Scientist: The target is a bacterial orphan protein, possibly just one domain of it. The site mixes leucines and a tyrosine with lysine, arginine and glutamine, across helices and loops. How does a nanobody cover the greasy parts while satisfying the polar groups between them?

The target sequence is: MQIKLPLAEEKKLTVLSRIEPGCLGPEGIKHVAAFCEFAQKQLSSLDSDFVHWQLSPRHDKNQAEMQYQLSNKTLSYQQAERYLALFDQSLDTFESHLHEQLAQLIDQYLGQ

The starting nanobody is: QVQLVESGGGLVQAGGSLRLSCAASRSVSNILFMGWYRQAPGKQRELVADITINGLTKYADSVKGRFTIARDNAKNTAYLQMNSLKPEDTAVYYCNAAIIGNDRAELWGQGTQVTVSS

The predicted pose of the binder on its target:
Amino acid sequence: MQIKLPLAEEKKLTVLSRIEPGCLGPEGIKHVAAFCEFAQKQLSSLDSDFVHWQLSPRHDKNQAEMQYQLSNKTLSYQQAERYLALFDQSLDTFESHLHEQLAQLIDQYLGQ
Amino acid sequence: QVQLVESGGGLVQAGGSLRLSCAASRSVSNILFMGWYRQAPGKQRELVADITINGLTKYADSVKGRFTIARDNAKNTAYLQMNSLKPEDTAVYYCNAAIIGNDRAELWGQGTQVTVSS
């Protein structure tokens, strides 16, 4: 079963990933906003046929690290899983791949 | 409270067609998914077809090419066109709907019997 890709923009899943400043080390609070801008550019081609990435700093612990949206409305995690299944993906593998990419981007950013 | 009302089931000879309808009992915005599941006696409930608010569809392999799901968002109604029906399609068909953002807003219809005779 195949969905025609790339999707029209209004059909894409918005994936918000909030970055903990501490992931960037002791001075992370100084770097996290710039890192999010850097990572946003680097991720722009990842799964871009069906995903819009949004990276931003995590301002407090009450904000979720991952949030999924369609048409500016937030999906539950079960709904995100059901949506990703249209593309033969599970939520677990989707998030693991993103987190691996983020770890690499953190290392790249800090090595500069 | 929103309820799903199914119609269109019945008895049909193999090779025939049926069209199922599922309507929300009142206007509801943000129905992300509408779809059908089916359950034959002694078997697990299985997905038949699913459609998103944006018209993306998914079908079980066993019905691909024979069944078509569509929805009319203005009427909060989904339709399942079932063509080239086989005795294996005999089951109770359940409409399902999920309202965006709330896991507890998943709704199920009471089911409609589809029987395909040889």

Colleague: We can take it one substitution at a time. The structures and effects here are likely but unverified predictions from a structural model. Numbering runs sequentially along each chain, with no antibody scheme. At the start, the binder's CDR1 and CDR2 cover the target's L75, Y83 and L86, CDR3 follows the stretch from K73 to Q79, and the binder's D50 and E106 form salt bridges with the target's R82. Each trial is compared with the incumbent, the best design so far.

Scientist: The first trial is K58->Y, in CDR2, where the lysine rests against the target's L86. Is that a predicted gain or loss for binding?

Colleague: Seemingly a loss. The tyrosine meets the target's Q2 instead of L86, and the binder's F33 leaves the target's Q79. A rigid ring may fit less well here than lysine's flexible chain.

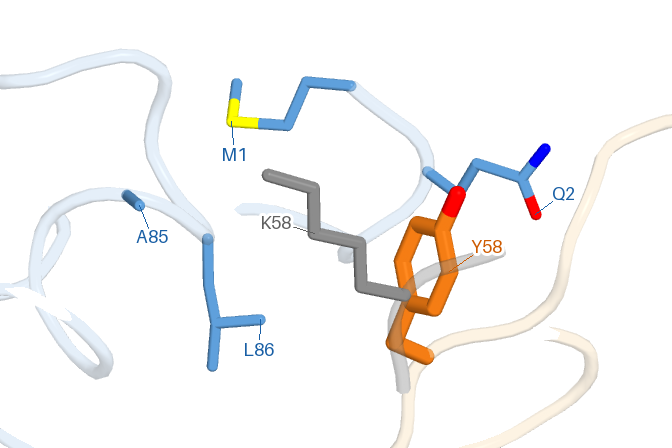
K58->Y with the target's M1, Q2, A85 and L86, showing the old side chain in gray, the new one in orange and target residues in blue. Only one of the repeated predictions is pictured each time, with dashes for its possible hydrogen bonds; the description keeps to bonds found in a majority of the models.

Scientist: In CDR1, F33 lies against the target's Q79, R82 and Y83. Would F33->Y help or hurt?

Colleague: Hurt, by the prediction. No reliable pose emerges, so there are no contacts to explain it. Perhaps the added hydroxyl is hard to accommodate in this spot.

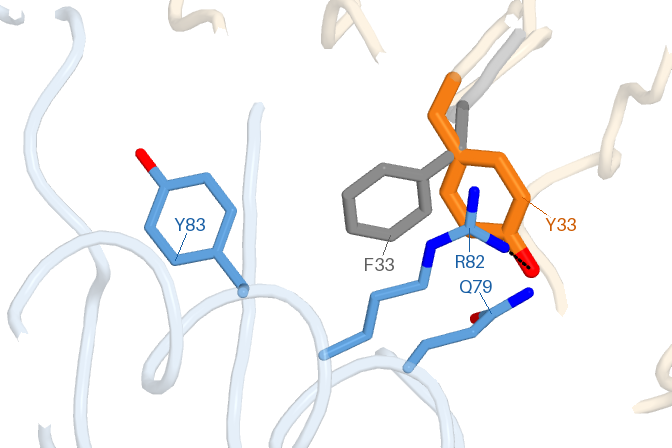
F33->Y with the target's Q79, R82 and Y83.

Scientist: Y59, in CDR2, touches the target's M1. In which direction does Y59->I push binding?

Colleague: Nowhere much; predicted binding stays put. The isoleucine finds no lasting partner, and the binder's K58 comes off the target's L86. Those contacts seem dispensable here, and the starting design remains the incumbent.

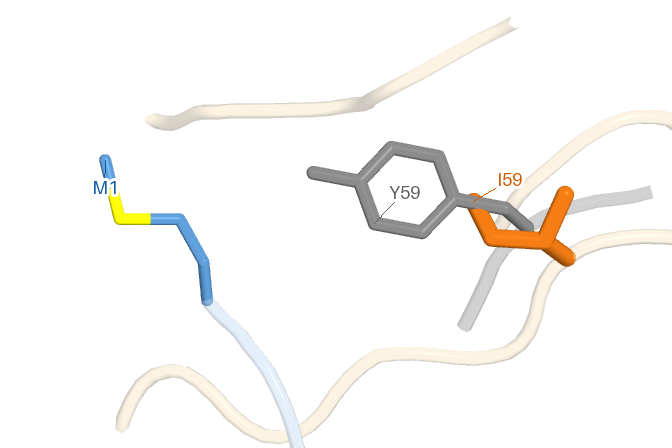
Y59->I with the target's M1.

Scientist: Is K58->F, replacing the lysine that lies on the target's L86, a gain or a loss?

Colleague: A predicted loss. Phenylalanine keeps L86, and the binder's K64 reaches the target's Q2, but the binder's T52 and I100 lose the target's Y83 and L75 respectively. Both rings tried at 58 disturb packing elsewhere, suggesting that they shift how the nanobody sits.

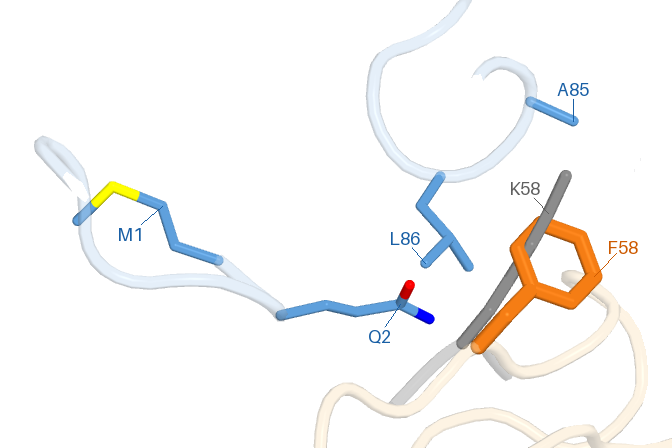
K58->F with the target's M1, Q2, A85 and L86.

Scientist: Would F33->S help or hurt, given that ring's contacts with the target's Q79, R82 and Y83?

Colleague: It is predicted to hurt badly, and the binder cannot be placed with any confidence. A small polar side chain probably leaves too little nonpolar surface against this helix.

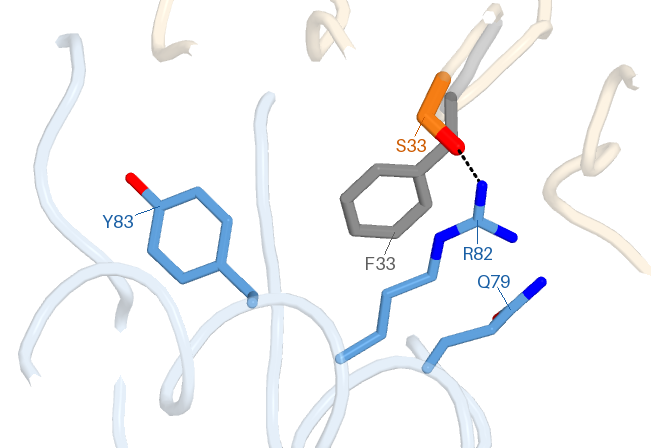
F33->S with the target's Q79, R82 and Y83.

Scientist: T57, in CDR2, only grazes the target's M1, I3 and L86. Which way does T57->V push binding?

Colleague: Neither way, in the model. Valine still brushes I3 and L86. Exchanging a hydroxyl for a methyl preserves the shape, and probably matters little with so faint a contact.

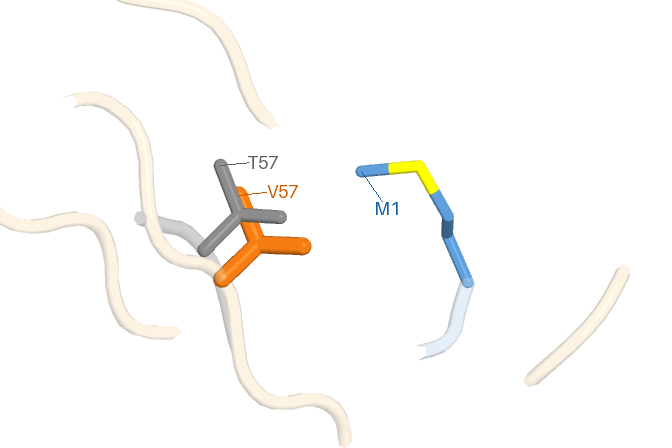
T57->V with the target's M1.

Scientist: In CDR3, A98 lightly touches the target's Q79 and R82. Is A98->G a gain or a loss?

Colleague: Seemingly a loss, as modelled. Glycine retains only a faint contact with Q79. Such small contact changes explain little, but glycine may loosen a loop whose backbone hydrogen-bonds to the target.

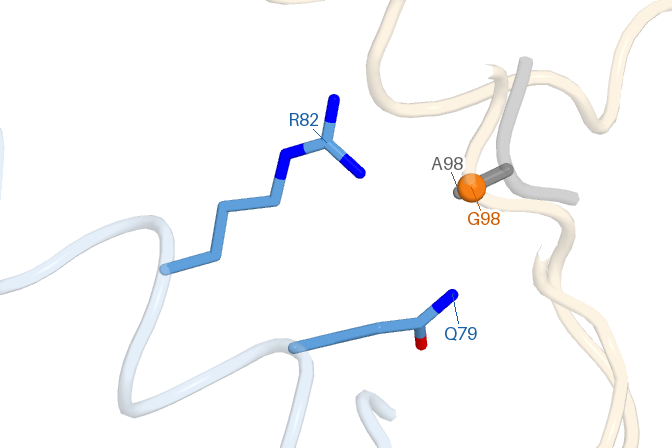
A98->G with the target's Q79 and R82.

Scientist: Further along CDR3, I100 presses against the target's K73 and L75. Would I100->N help or hurt?

Colleague: Help, the prediction says, and this variant becomes the incumbent. The asparagine itself only skims the target's T74 and Q79. Elsewhere, the binder's L32 trades the target's Q79 for K73, and the binder's I53 gains the target's L70. A polar side chain here may let the neighboring loops settle more favorably.

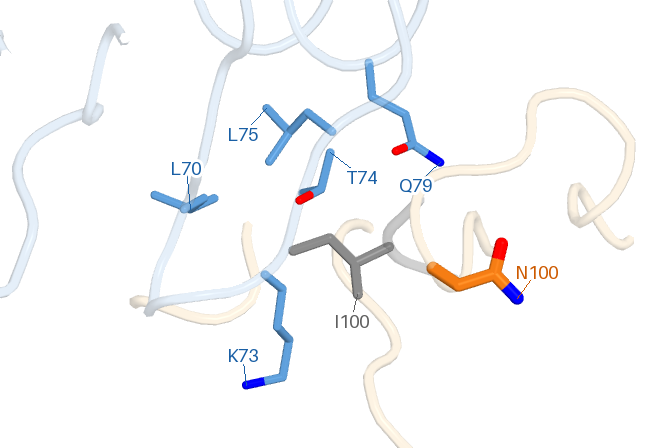
I100->N with the target's L70, K73, T74, L75 and Q79.

Scientist: L56, in CDR2, nestles among the target's L7, Y83 and L86. In which direction does L56->M push binding?

Colleague: Downward, by the prediction. Methionine reaches I3 and keeps L7, but gives up Y83 and L86. Leucine's branched end probably fills this hydrophobic patch better than a slender, flexible chain does.

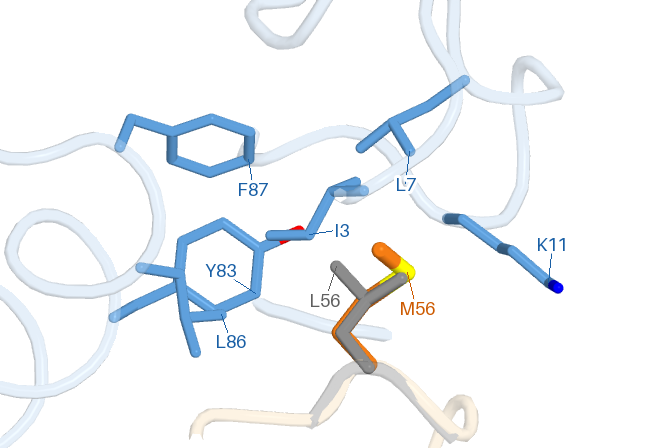
L56->M with the target's I3, L7, K11, Y83, L86 and F87.

Scientist: And F33->W, in place of the ring on the target's Q79, R82 and Y83: gain or loss?

Colleague: Seemingly neither; a predicted wash. Tryptophan keeps those partners. The binder's I53 gains the target's S71, and its N54 gains L70 and a hydrogen bond to Y83. However, the binder's N96 and E106 lose their bonds to R82, and its K58 loses one to the backbone of the target's A85. The changes may cancel, and the incumbent keeps F33.

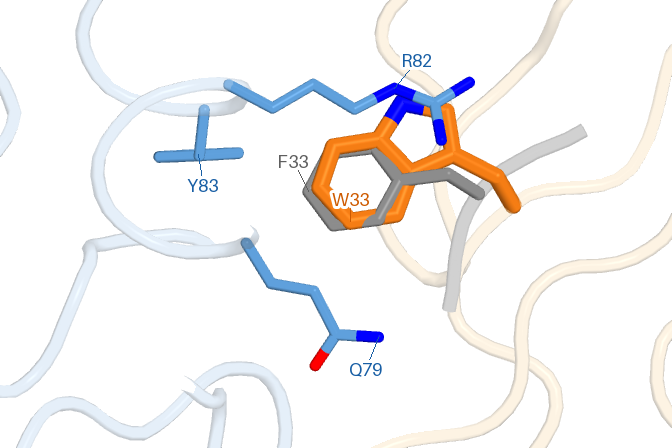
F33->W with the target's Q79, R82 and Y83.

Scientist: T52, in CDR2, sits against the target's Y83. Would T52->W help or hurt?

Colleague: It is expected to help, and it joins N100 in the incumbent. Tryptophan covers both R82 and Y83. The binder's Y37, I53 and N54 gain the target's R82, S71 and L70 respectively. Meanwhile, the binder's L32 leaves K73, its F33 leaves Y83, and its E106 loses the salt bridge to R82. A broad indole suits both arginine and tyrosine neighbors, and that coverage apparently outweighs the losses.

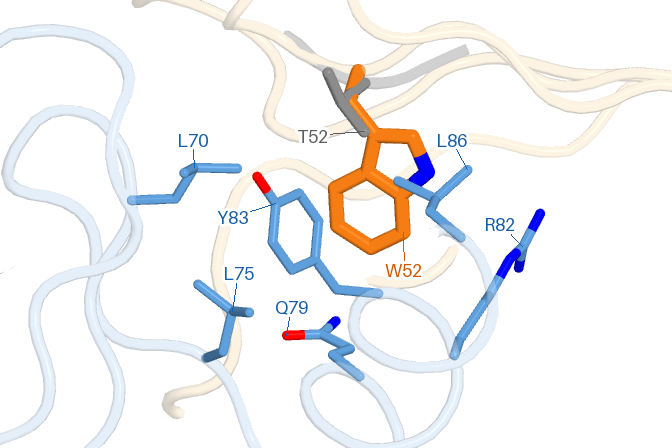
T52->W with the target's L70, L75, Q79, R82, Y83 and L86.

Scientist: The binder's F33 now touches the target's Q79 and R82. In which direction does F33->I push binding?

Colleague: Upward, in the model, so I33 is carried forward too. Isoleucine contacts only R82, which loses the binder's Y37 and N96. In CDR3, I99 gains a backbone hydrogen bond to the target's Q79 as N100 loses one. N100 now rests on the target's K73 and hydrogen-bonds to the T74 backbone. With W52 covering Y83, a compact hydrophobe may give CDR3 room to settle. Whether isoleucine would help without W52 is untested.

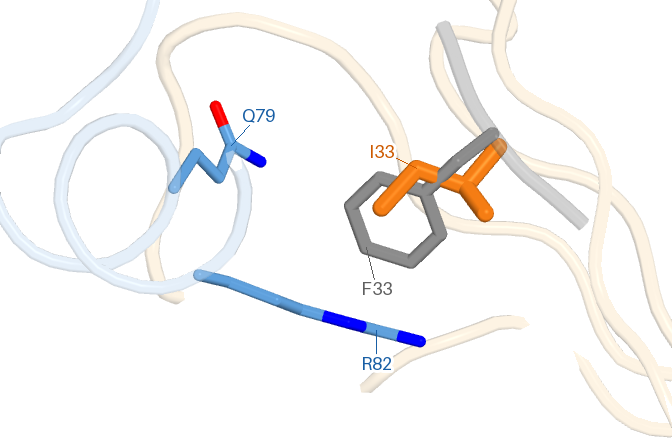
F33->I with the target's Q79 and R82.

Scientist: N54, in CDR2, lies against the target's K11 and L70, and hydrogen-bonds to Y83 and the K11 backbone. Is N54->G a gain or a loss?

Colleague: A large predicted loss. Glycine hardly reaches K11 and S71. The binder's I53 picks up the target's K73, but its L56 loses F87. Removing the amide probably removes an anchor that holds CDR2 in place.

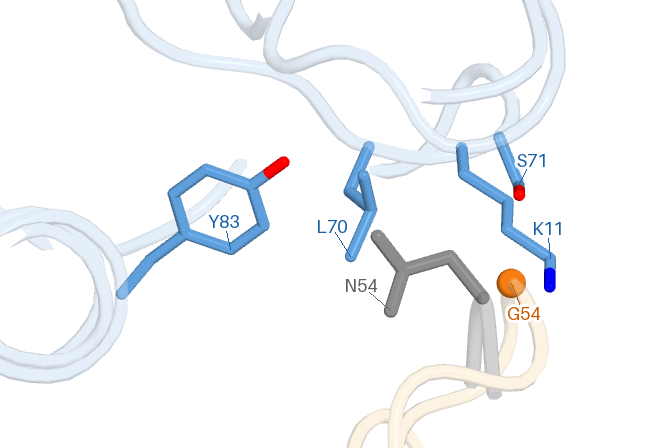
N54->G with the target's K11, L70, S71 and Y83.

Scientist: S29, in CDR1, just brushes the target's K73. Would S29->T help or hurt?

Colleague: Neither, really, as computed, so serine stays. Threonine makes the same glancing contact, and its extra methyl presumably has little to press against.

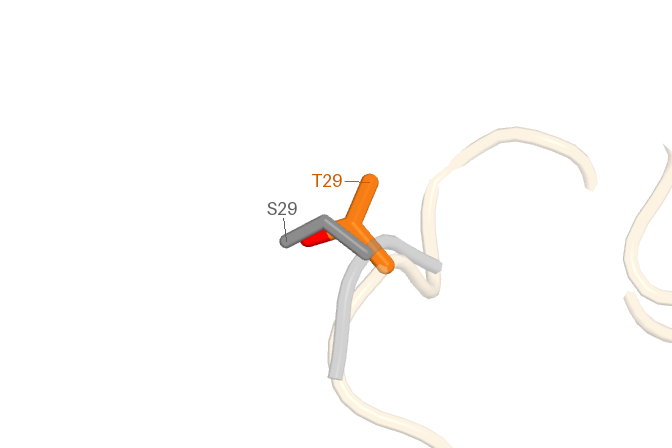
S29->T, with no target residue near enough to be drawn.

Scientist: In CDR3, N102 hydrogen-bonds through its backbone to the target's Q79. Which way does N102->D push binding?

Colleague: Predicted binding stays about where it is, and the incumbent stands. Aspartate keeps only a slight contact with Q79, while the binder's S29 gains a backbone hydrogen bond to the target's K73. One bond may offset the other, and the new charge finds no evident partner.

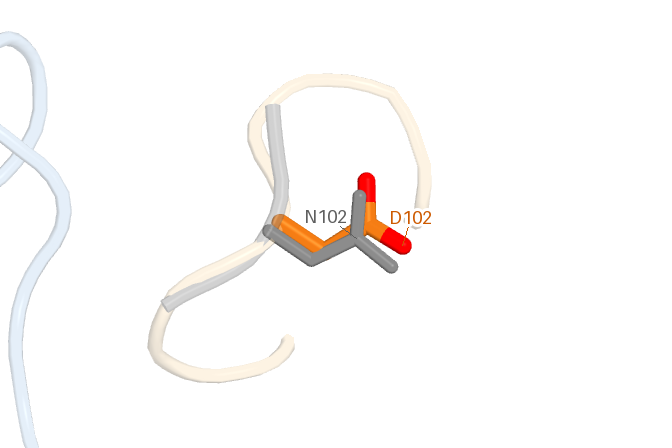
N102->D, with no target residue close enough to appear.

Scientist: N100->I restores the starting residue, replacing an asparagine that lies on the target's K73 and bonds to the T74 backbone. Gain or loss?

Colleague: A predicted loss. Isoleucine contacts K73 and L75 again, and the binder's K64 reaches the target's Q2. But the binder's G101 loses its backbone pairing with T74, and its L32 and I53 leave the target's L70 and S71 respectively. Isoleucine cannot offer a side-chain hydrogen bond, and it seems to unsettle the nearby loops.

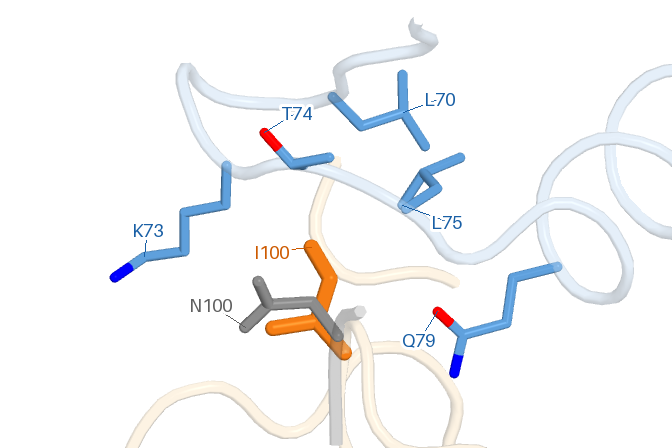
N100->I with the target's L70, K73, T74, L75 and Q79.

Scientist: Would N100->L help or hurt, replacing that same asparagine on the target's K73 and T74?

Colleague: Hurt, and by a wide margin in the prediction. Leucine touches only K73. The binder's L32, I53 and L56 lose the target's L70, S71 and L7 respectively. Leucine is close to asparagine in shape, so the polar amide is probably what counts. The contacts don't clearly explain the size of the drop.

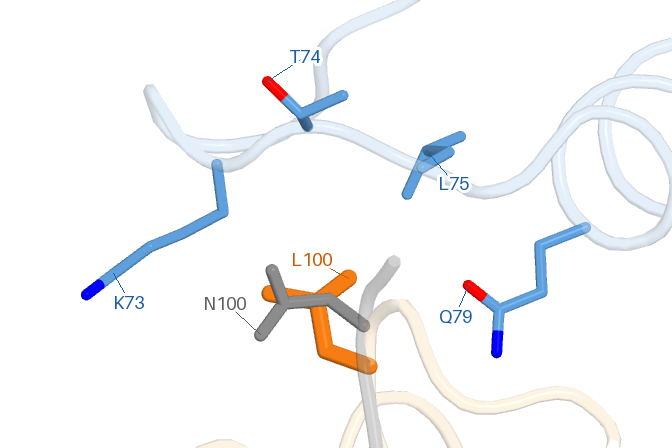
N100->L with the target's K73, T74, L75 and Q79.

Scientist: Consider N54->D, where the amide bonds to the target's Y83 and K11 backbone and lies against K11 and L70. In which direction does it push binding?

Colleague: Downward, as modelled. Aspartate packs against K11, L70 and Y83 and keeps the Y83 hydrogen bond, but loses the one to the K11 backbone. The binder's I53 and L56 also leave the target's S71 and I3 respectively. Asparagine can donate a hydrogen bond to a backbone carbonyl and charged aspartate cannot, which likely matters more than having a lysine nearby. Glycine's result fits that reading too.

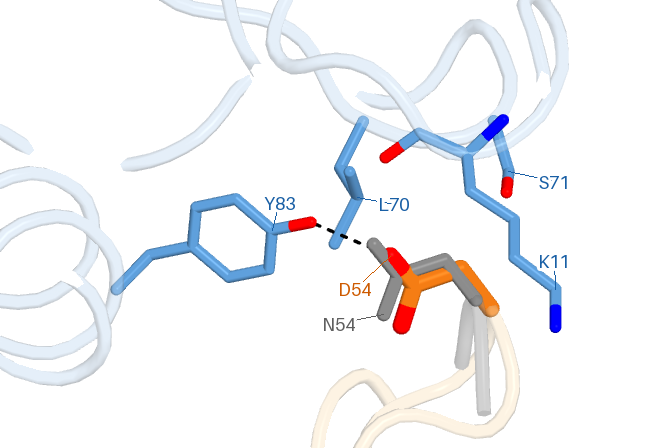
N54->D with the target's K11, L70, S71 and Y83.

Scientist: In CDR1, L32 fits against the target's L70, L75 and Q79. Is L32->W a gain or a loss?

Colleague: Seemingly a heavy loss, with no trustworthy pose in the prediction. The indole may be too bulky for the space leucine occupies, though there are no contacts to confirm that.

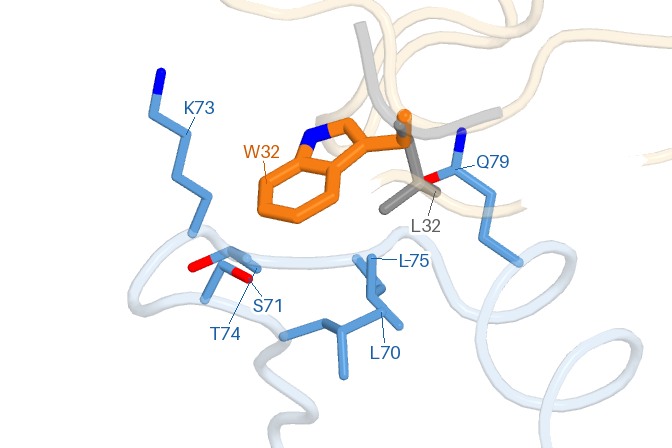
L32->W with the target's L70, S71, K73, T74, L75 and Q79.

Scientist: Which design comes out best overall?

Colleague: The one carrying I100->N, T52->W and F33->I. It is predicted to bind far better than the starting nanobody, and its interface is modelled with confidence.

Its sequence is: QVQLVESGGGLVQAGGSLRLSCAASRSVSNILIMGWYRQAPGKQRELVADIWINGLTKYADSVKGRFTIARDNAKNTAYLQMNSLKPEDTAVYYCNAAINGNDRAELWGQGTQVTVSS

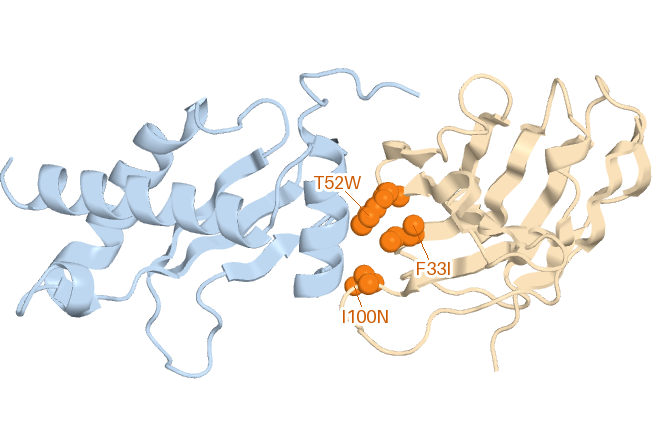
The final complex, with the target in pale blue, the binder in pale orange and the side chains that differ from the start as orange spheres.

Scientist: So what does this target want from a binder?

Colleague: The predictions favor a hydrophobic center with well-placed neutral amides around it. The binder's W52 spreads across the target's L70, R82, Y83 and L86. Alongside it, position 33 does best with a compact hydrophobe against R82, which also keeps its salt bridge to the binder's D50. Leucine suits position 56, among the target's I3, L7, Y83, L86 and F87, and position 32, against L70, L75 and Q79.

Asparagine is favored at 54, bonding to the target's Y83 and K11 backbone, and at 100, bonding to the T74 backbone. The CDR3 backbone adds hydrogen bonds to the target's T74 and Q79. Positions 29, 57, 59 and 102 tolerate the substitutions tried, without predicted benefit.

The predictions argue against tryptophan at 32, serine or tyrosine at 33, glycine or aspartate at 54, methionine at 56, phenylalanine or tyrosine at 58, glycine at 98, and isoleucine or leucine at 100. Added bulk is favored where it covers the target's R82 and Y83 from position 52, while the exposed backbone around K11 and T74 calls for hydrogen-bonding partners.